A binder that lies against β-strands must find its grip on a fairly open surface, covering nonpolar side chains while leaving their polar neighbours either water or a hydrogen-bonding partner. This was the problem posed by a TonB C-terminal domain-containing protein from Flavobacteriia, whose site mixed aromatic, aliphatic and charged groups across strands, adjoining loops and part of a helix.

Target sequence: MILSEVDSFPVFEQIFFNKIKGHNESLLQAKLQQYIITNLNPKVLSLLKNETNYFLKIDISDSGKINFINTTITNKTVHEELKKVVESIEIKTPAKLSGNEVTVEIVLALEVKFQDIKIIK

The binder was a 124-residue nanobody, which began as: DVQLVESGGGLVQPGGSLRLSCAYSGSSSSILGMDWYRQAPGKERELVAGIYNTGFNYADSTNYADSVKGRFTISRDSAKNTVYLQMNSLKPEDTAVYYCNALVLRGNDFDEYWGQGTQVTVSS

Folding the sequences together gives this model.
């Protein structure tokens, strides 16, 4: 399932989302992107091209486990680091539909700007 | 499958302008973004410009090669299923075959599709 199809989004960190589903979907995706970019090693990030969009697909299972599925990033070092960072994300509550936990698939854009990388710390 | 058809190439004098079009059609697969590449005789294919739709901000994100910044503009008209490259202040160095490329997500796989290319020649 995708985020637009569920009644409750997965809970990531102690961030409370408003009930406007479209707005909350964008906020969840932005927070996941921000977490990933800020937790990647800056030396590893420097192996990517500046001002380039990369994509990744993840899922968050009905048990709250986050899984790395695939990415457009072909550099092996970055790929391995990205997988480790993604799978370190703690999901407190899975998505729900009609009271049932459900698996959701999420596509994230990773926009690499060296200015953002240099701000880490 | 996604199919891409480029058009708008041709012969132009230095300082002139052209607008390339890339019409896309095909399956219900998600197109994540589209790029223009070019290849001059005897050179490797190089990225010129890209336009990407990220799901969380609804705005297109664009990037450009340094050699074309300020001269070329990429844009998209989703109602016409077309991506444009407006090329202004053309130089002989811009002479190349220009290719449209689409990045597509199919299930769990990211795939690329290419058009056949359109020739741009800048000559006095």

Residues are numbered sequentially along each chain, not by an antibody scheme. All structures and effects on binding were computed, so they are plausible estimates rather than measurements.

## Variant 1

For Y52Q/Y58F/L103E, the predicted effect on binding was unfavorable. In the starting binder, Y52 of CDR2 lay against target N53 and F55, Y58 grazed target S26, and L103 of CDR3 rested on target F55 and T72. The variant could not be placed reliably, so its contacts were unknown. Surrounding the target's phenyl ring with an amide and a carboxylate plausibly cost nonpolar packing, although no single substitution could be blamed.

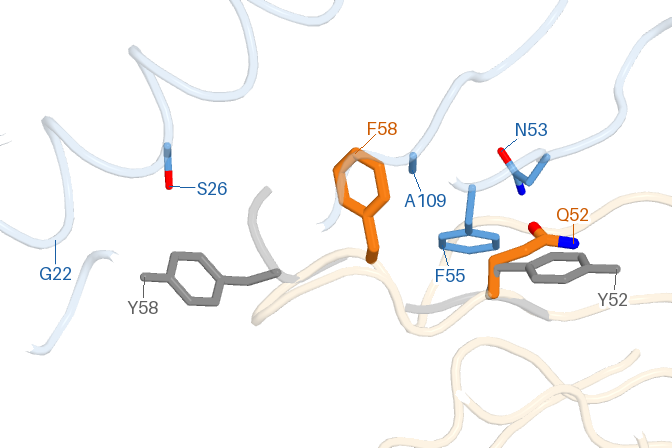
Y52Q and Y58F overlaid on the earlier pose near target S26, N53, F55 and A109, with old side chains gray, new ones orange and target residues blue. The close-ups each come from a single predicted structure, whose polar contacts are dashed; a bond that most other predictions lack is treated as absent in the text.

## Variant 2

L32M/Y52W/L105Y was predicted to bind more loosely than the starting design. Binder L32, in CDR1, and Y52 had both touched target F55, while L105, in CDR3, lay along target K57. No dependable arrangement emerged for the variant. All three replacements kept substantial nonpolar character but were longer or bulkier, suggesting that shape mattered as well as hydrophobicity.

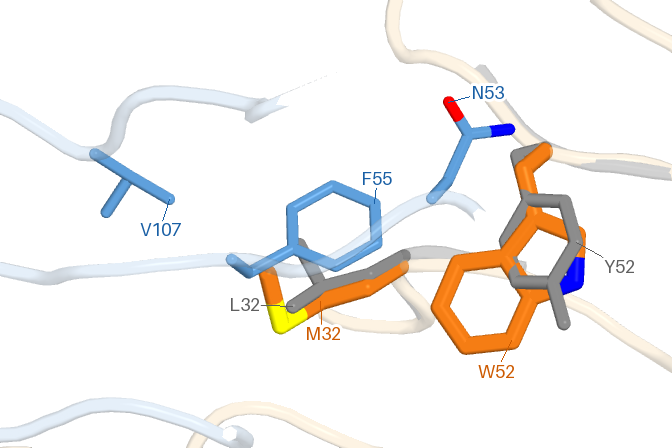
Y52W and L32M overlaid on the earlier pose, with target N53, F55 and V107.

## Variant 3

The expected affinity of F110T fell below that of the starting design. Binder F110, in CDR3, had spanned two stretches of the target, touching F55, L56 and K57 on one and N70, T71 and T72 on the other. The variant's position was uncertain, but a short, β-branched threonine would probably be unable to reach across both.

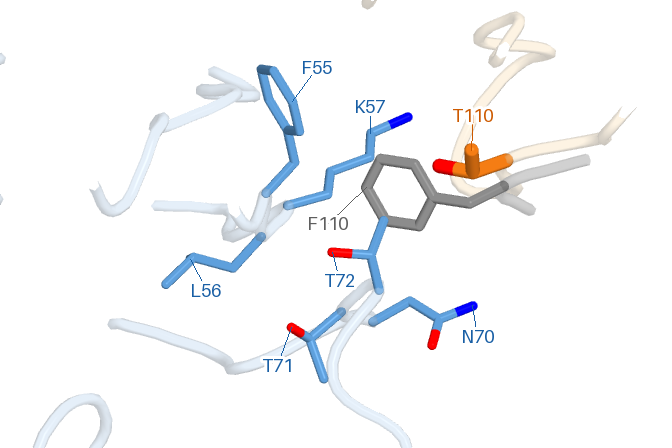
F110T overlaid on the earlier pose, with target F55 to K57 and N70 to T72.

## Variant 4

Relative to the starting design, F110H weakened the modelled interaction. Histidine kept a flat ring where phenylalanine had lain between target F55 and T72, yet it gave no trustworthy complex. Its ring is smaller and carries nitrogens that need hydrogen-bonding partners when buried, so aromaticity alone was apparently insufficient.

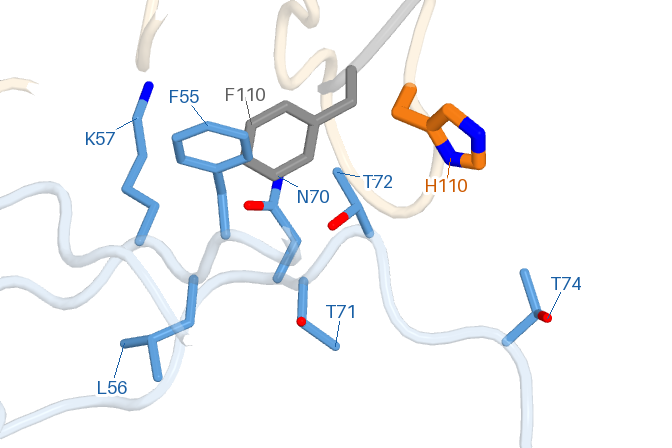
F110H with target F55 to K57, N70 to T72 and T74.

## Variant 5

With F110L, the predicted interaction suffered. Leucine preserved the nonpolar character of the side chain facing target F55 and its neighbours, but the new contacts could not be assigned with confidence. Taken with threonine and histidine, this suggested that the patch preferred a side chain that was at once broad, flat and nonpolar.

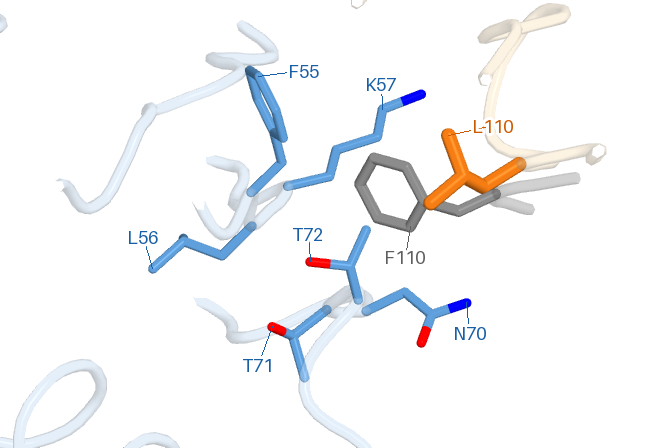
F110L superimposed on the earlier pose, with target F55 to K57 and N70 to T72.

## Variant 6

L32G/G55T/L105F was compared with the starting design, and its computed binding was worse. Binder L32 had met target F55, binder G55 had only brushed target Q29, and binder L105 had leaned on target K57. The variant had no reliable placement. Removal of the side chain at 32, restriction of the backbone at 55 and extra bulk at 105 could each have contributed. The starting sequence remained the best design so far.

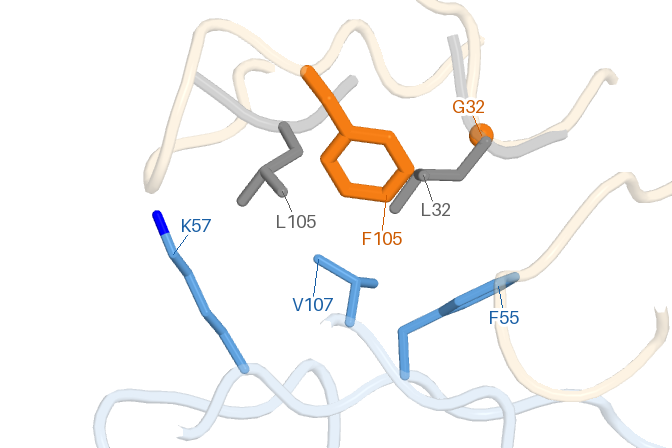
L105F and L32G superimposed on the earlier pose, with target F55, K57 and V107.

## Variant 7

For G33K/G55P/F56Y, the predicted verdict on binding was strongly favorable. Binder G33, in CDR1, had made no lasting contact, whereas K33 hydrogen-bonded to target T52 and the backbone of N53 and lay against F55. Lysine can serve such a mixed surface because its hydrocarbon stem ends in a hydrogen-bond donor.

In CDR2, the faint contact of G55 with target Q29 gave way to a hydrogen bond from the P55 backbone to target S26, and proline may also have stiffened the loop. The ring at binder position 56 moved from target Q29 and Q33 to S26 and A30. Elsewhere, binder L47 reached target N50, binder N63 gained a hydrogen bond to target T52, and binder Y52 met target A109 as T54 left it. The gain belonged to the three substitutions jointly, and all were carried forward.

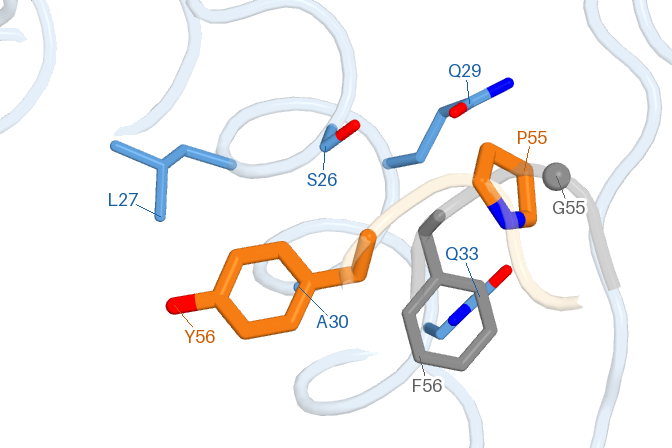
F56Y and G55P with target S26, L27, Q29, A30 and Q33.

## Variant 8

N108D was essentially indistinguishable in predicted binding from the best design so far. Binder N108, in CDR3, had hydrogen-bonded to target K57, touched I69 and bonded through its own backbone to N70. Aspartate kept the latter contacts and formed a salt bridge with K57, but it also brought negative charge close to target E105. Attraction and repulsion may have cancelled, and asparagine was retained.

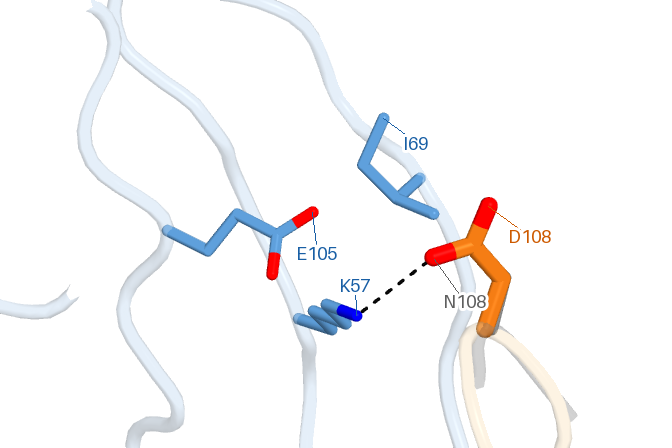
N108D with target K57, I69 and E105.

## Variant 9

The expected affinity of Y56H/L103F/F110M sank far below that of the best design so far. Binder Y56 had covered target S26 and A30, while L103 and F110 shared target F55 and T72. No credible complex was obtained. Earlier single substitutions made the loss of F110 a likely contributor, but the other two changes could have added to the damage.

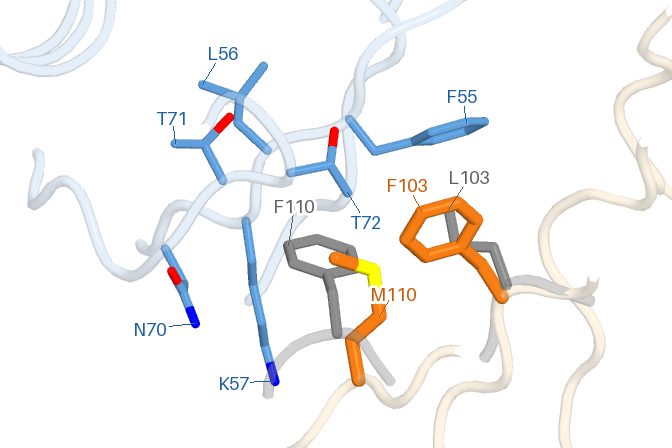
F110M and L103F overlaid on the earlier pose, with target F55 to K57 and N70 to T72.

## Variant 10

Relative to the best design so far, F110Y made the modelled interaction much weaker. Phenylalanine had fitted against target F55, L56 and N70 to T72, and the addition of one hydroxyl left the binder without a well-defined position. There may have been no room for that group, or no partner to compensate for its lost water. Like the other replacements here, it pointed to a close requirement for both shape and nonpolarity.

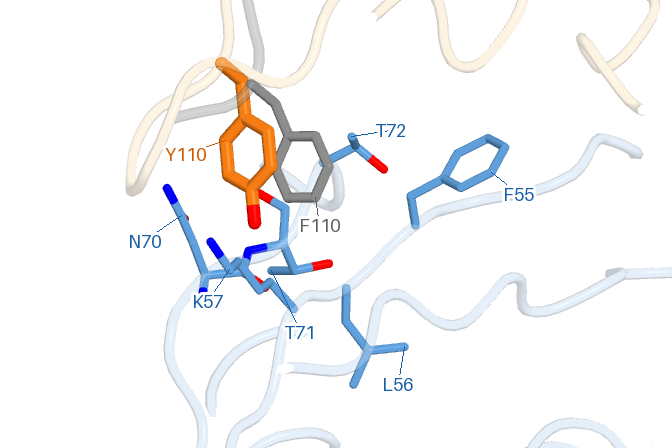
F110Y overlaid on the earlier pose, with target F55 to K57 and N70 to T72.

## Variant 11

The computed interaction suffered with L103Y. Leucine had touched target F55 and T72, whereas tyrosine touched N53 and F55, and the binder shifted. Binder K33 and D35 gained hydrogen bonds to target N53, but K33 lost its bond to target T52, and binder L47 and Y52 came away from target N50 and N53, respectively. The larger ring appeared to have displaced a better arrangement, for which the new bonds did not compensate.

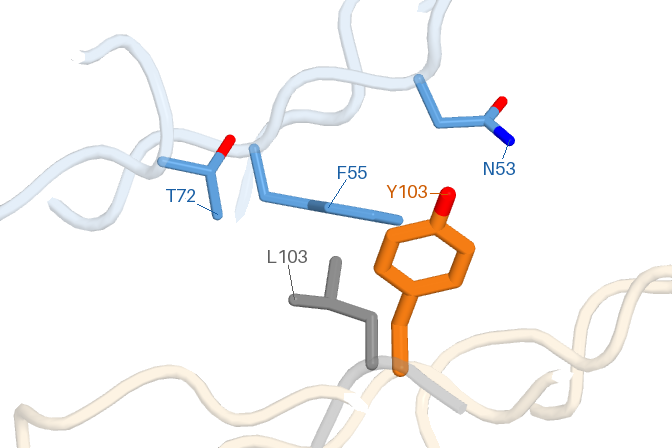
L103Y with target N53, F55 and T72.

## Variant 12

T54S was predicted to bind better than the best design so far. Neither threonine nor serine at this CDR2 position made a persistent contact with the target, so the contacts did not explain the gain. Removing a methyl group may have eased the loop's conformation beside P55. The substitution was carried forward.

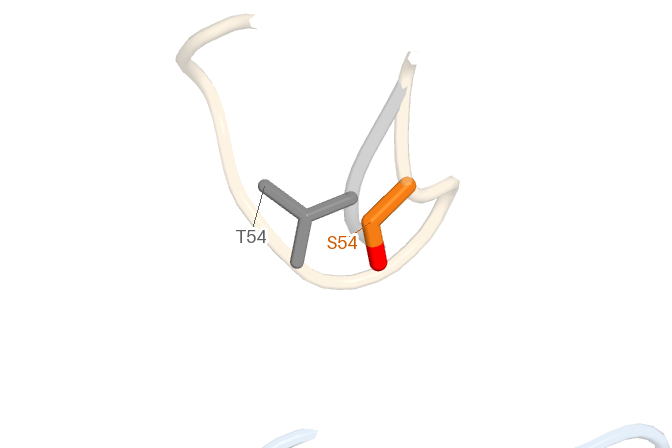
T54S, with no target residue close enough to be drawn.

## Variant 13

For L105V, the binding prediction was unfavorable. Leucine had rested on target K57, while valine only skimmed target V107. Binder Y52 and S54 gained hydrogen bonds to target E111, but packing was lost between binder Y56 and target S26 and between binder N63 and target E51. Valine, one carbon shorter, probably lacked the reach to cover the lysine's hydrocarbon stem, and leucine was kept.

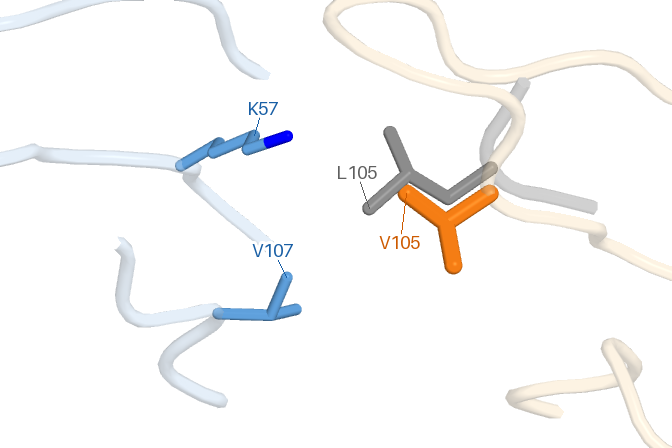
L105V with target K57 and V107.

## Variant 14

L32D/Y52S/N108D was predicted to bind far more loosely than the best design so far. Binder L32 had covered target F55 and V107, binder Y52 had met target N53, F55 and A109, and binder N108 had bonded to target K57. The variant could not be positioned with confidence. Because N108D alone had been about neutral in an earlier background, suspicion fell on the other two substitutions, which replaced nonpolar cover for F55 with a charge and a small hydroxyl side chain.

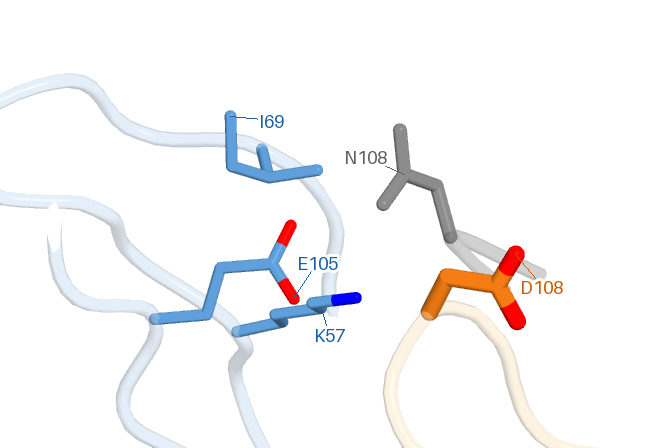
N108D superimposed on the earlier pose, with target K57, I69 and E105.

## Variant 15

The expected affinity of E112H rose above that of the best design so far. This CDR3 position had no stable contact with the target before or after, so direct interactions offered no explanation. Removing a negative charge might have altered long-range electrostatics or the conformation of the loop carrying F110. The substitution was kept.

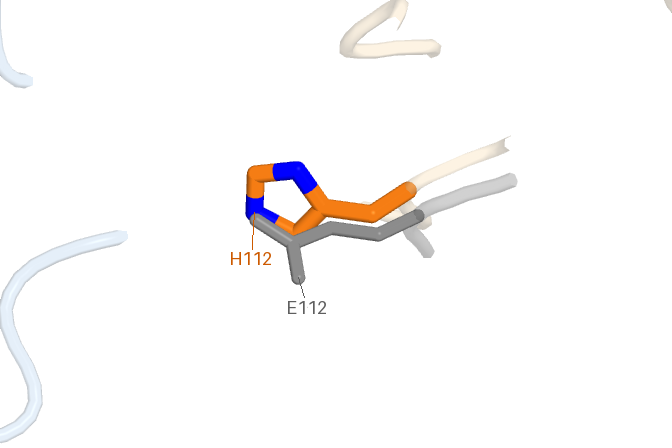
E112H, with no target residue near enough to appear.

## The resulting design

The best design overall carried G33K/T54S/G55P/F56Y/E112H. It was predicted to bind far better than the starting nanobody, with a confidently modelled interface.

Final sequence: DVQLVESGGGLVQPGGSLRLSCAYSGSSSSILKMDWYRQAPGKERELVAGIYNSPYNYADSTNYADSVKGRFTISRDSAKNTVYLQMNSLKPEDTAVYYCNALVLRGNDFDHYWGQGTQVTVSS

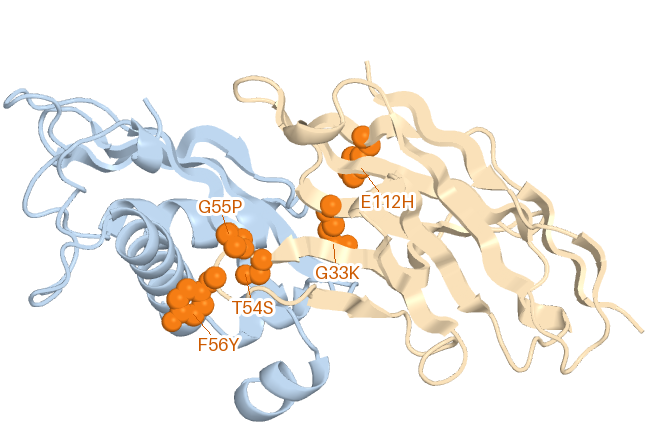
The whole final complex, with the target pale blue, the binder pale orange and side chains that differ from the start shown as orange spheres.

The predictions favored a binder that surrounded target F55 with nonpolar surface, supplied by L32, Y52, L103, F110 and the stem of K33. Phenylalanine at 110 was the clearest preference, and single substitutions also supported leucine at 103 and 105. Target K57 was held by binder L105, the backbone of G107 and the side chain of N108, where aspartate served about equally well.

Around this centre, the favored design met target E51 to N53 with hydrogen bonds from binder K33, S61 and N63 and a salt bridge from K69, while Y56 rested on the target helix. K33, P55 and Y56 were supported as a group, and S54 and H112 individually, although these last two made no steady contact. The predictions argued against smaller or more polar side chains at 110, a bulky ring at 103 and a shorter side chain at 105. Less directly, they also argued against exchanging the nonpolar cover of target F55 for acidic or small polar groups.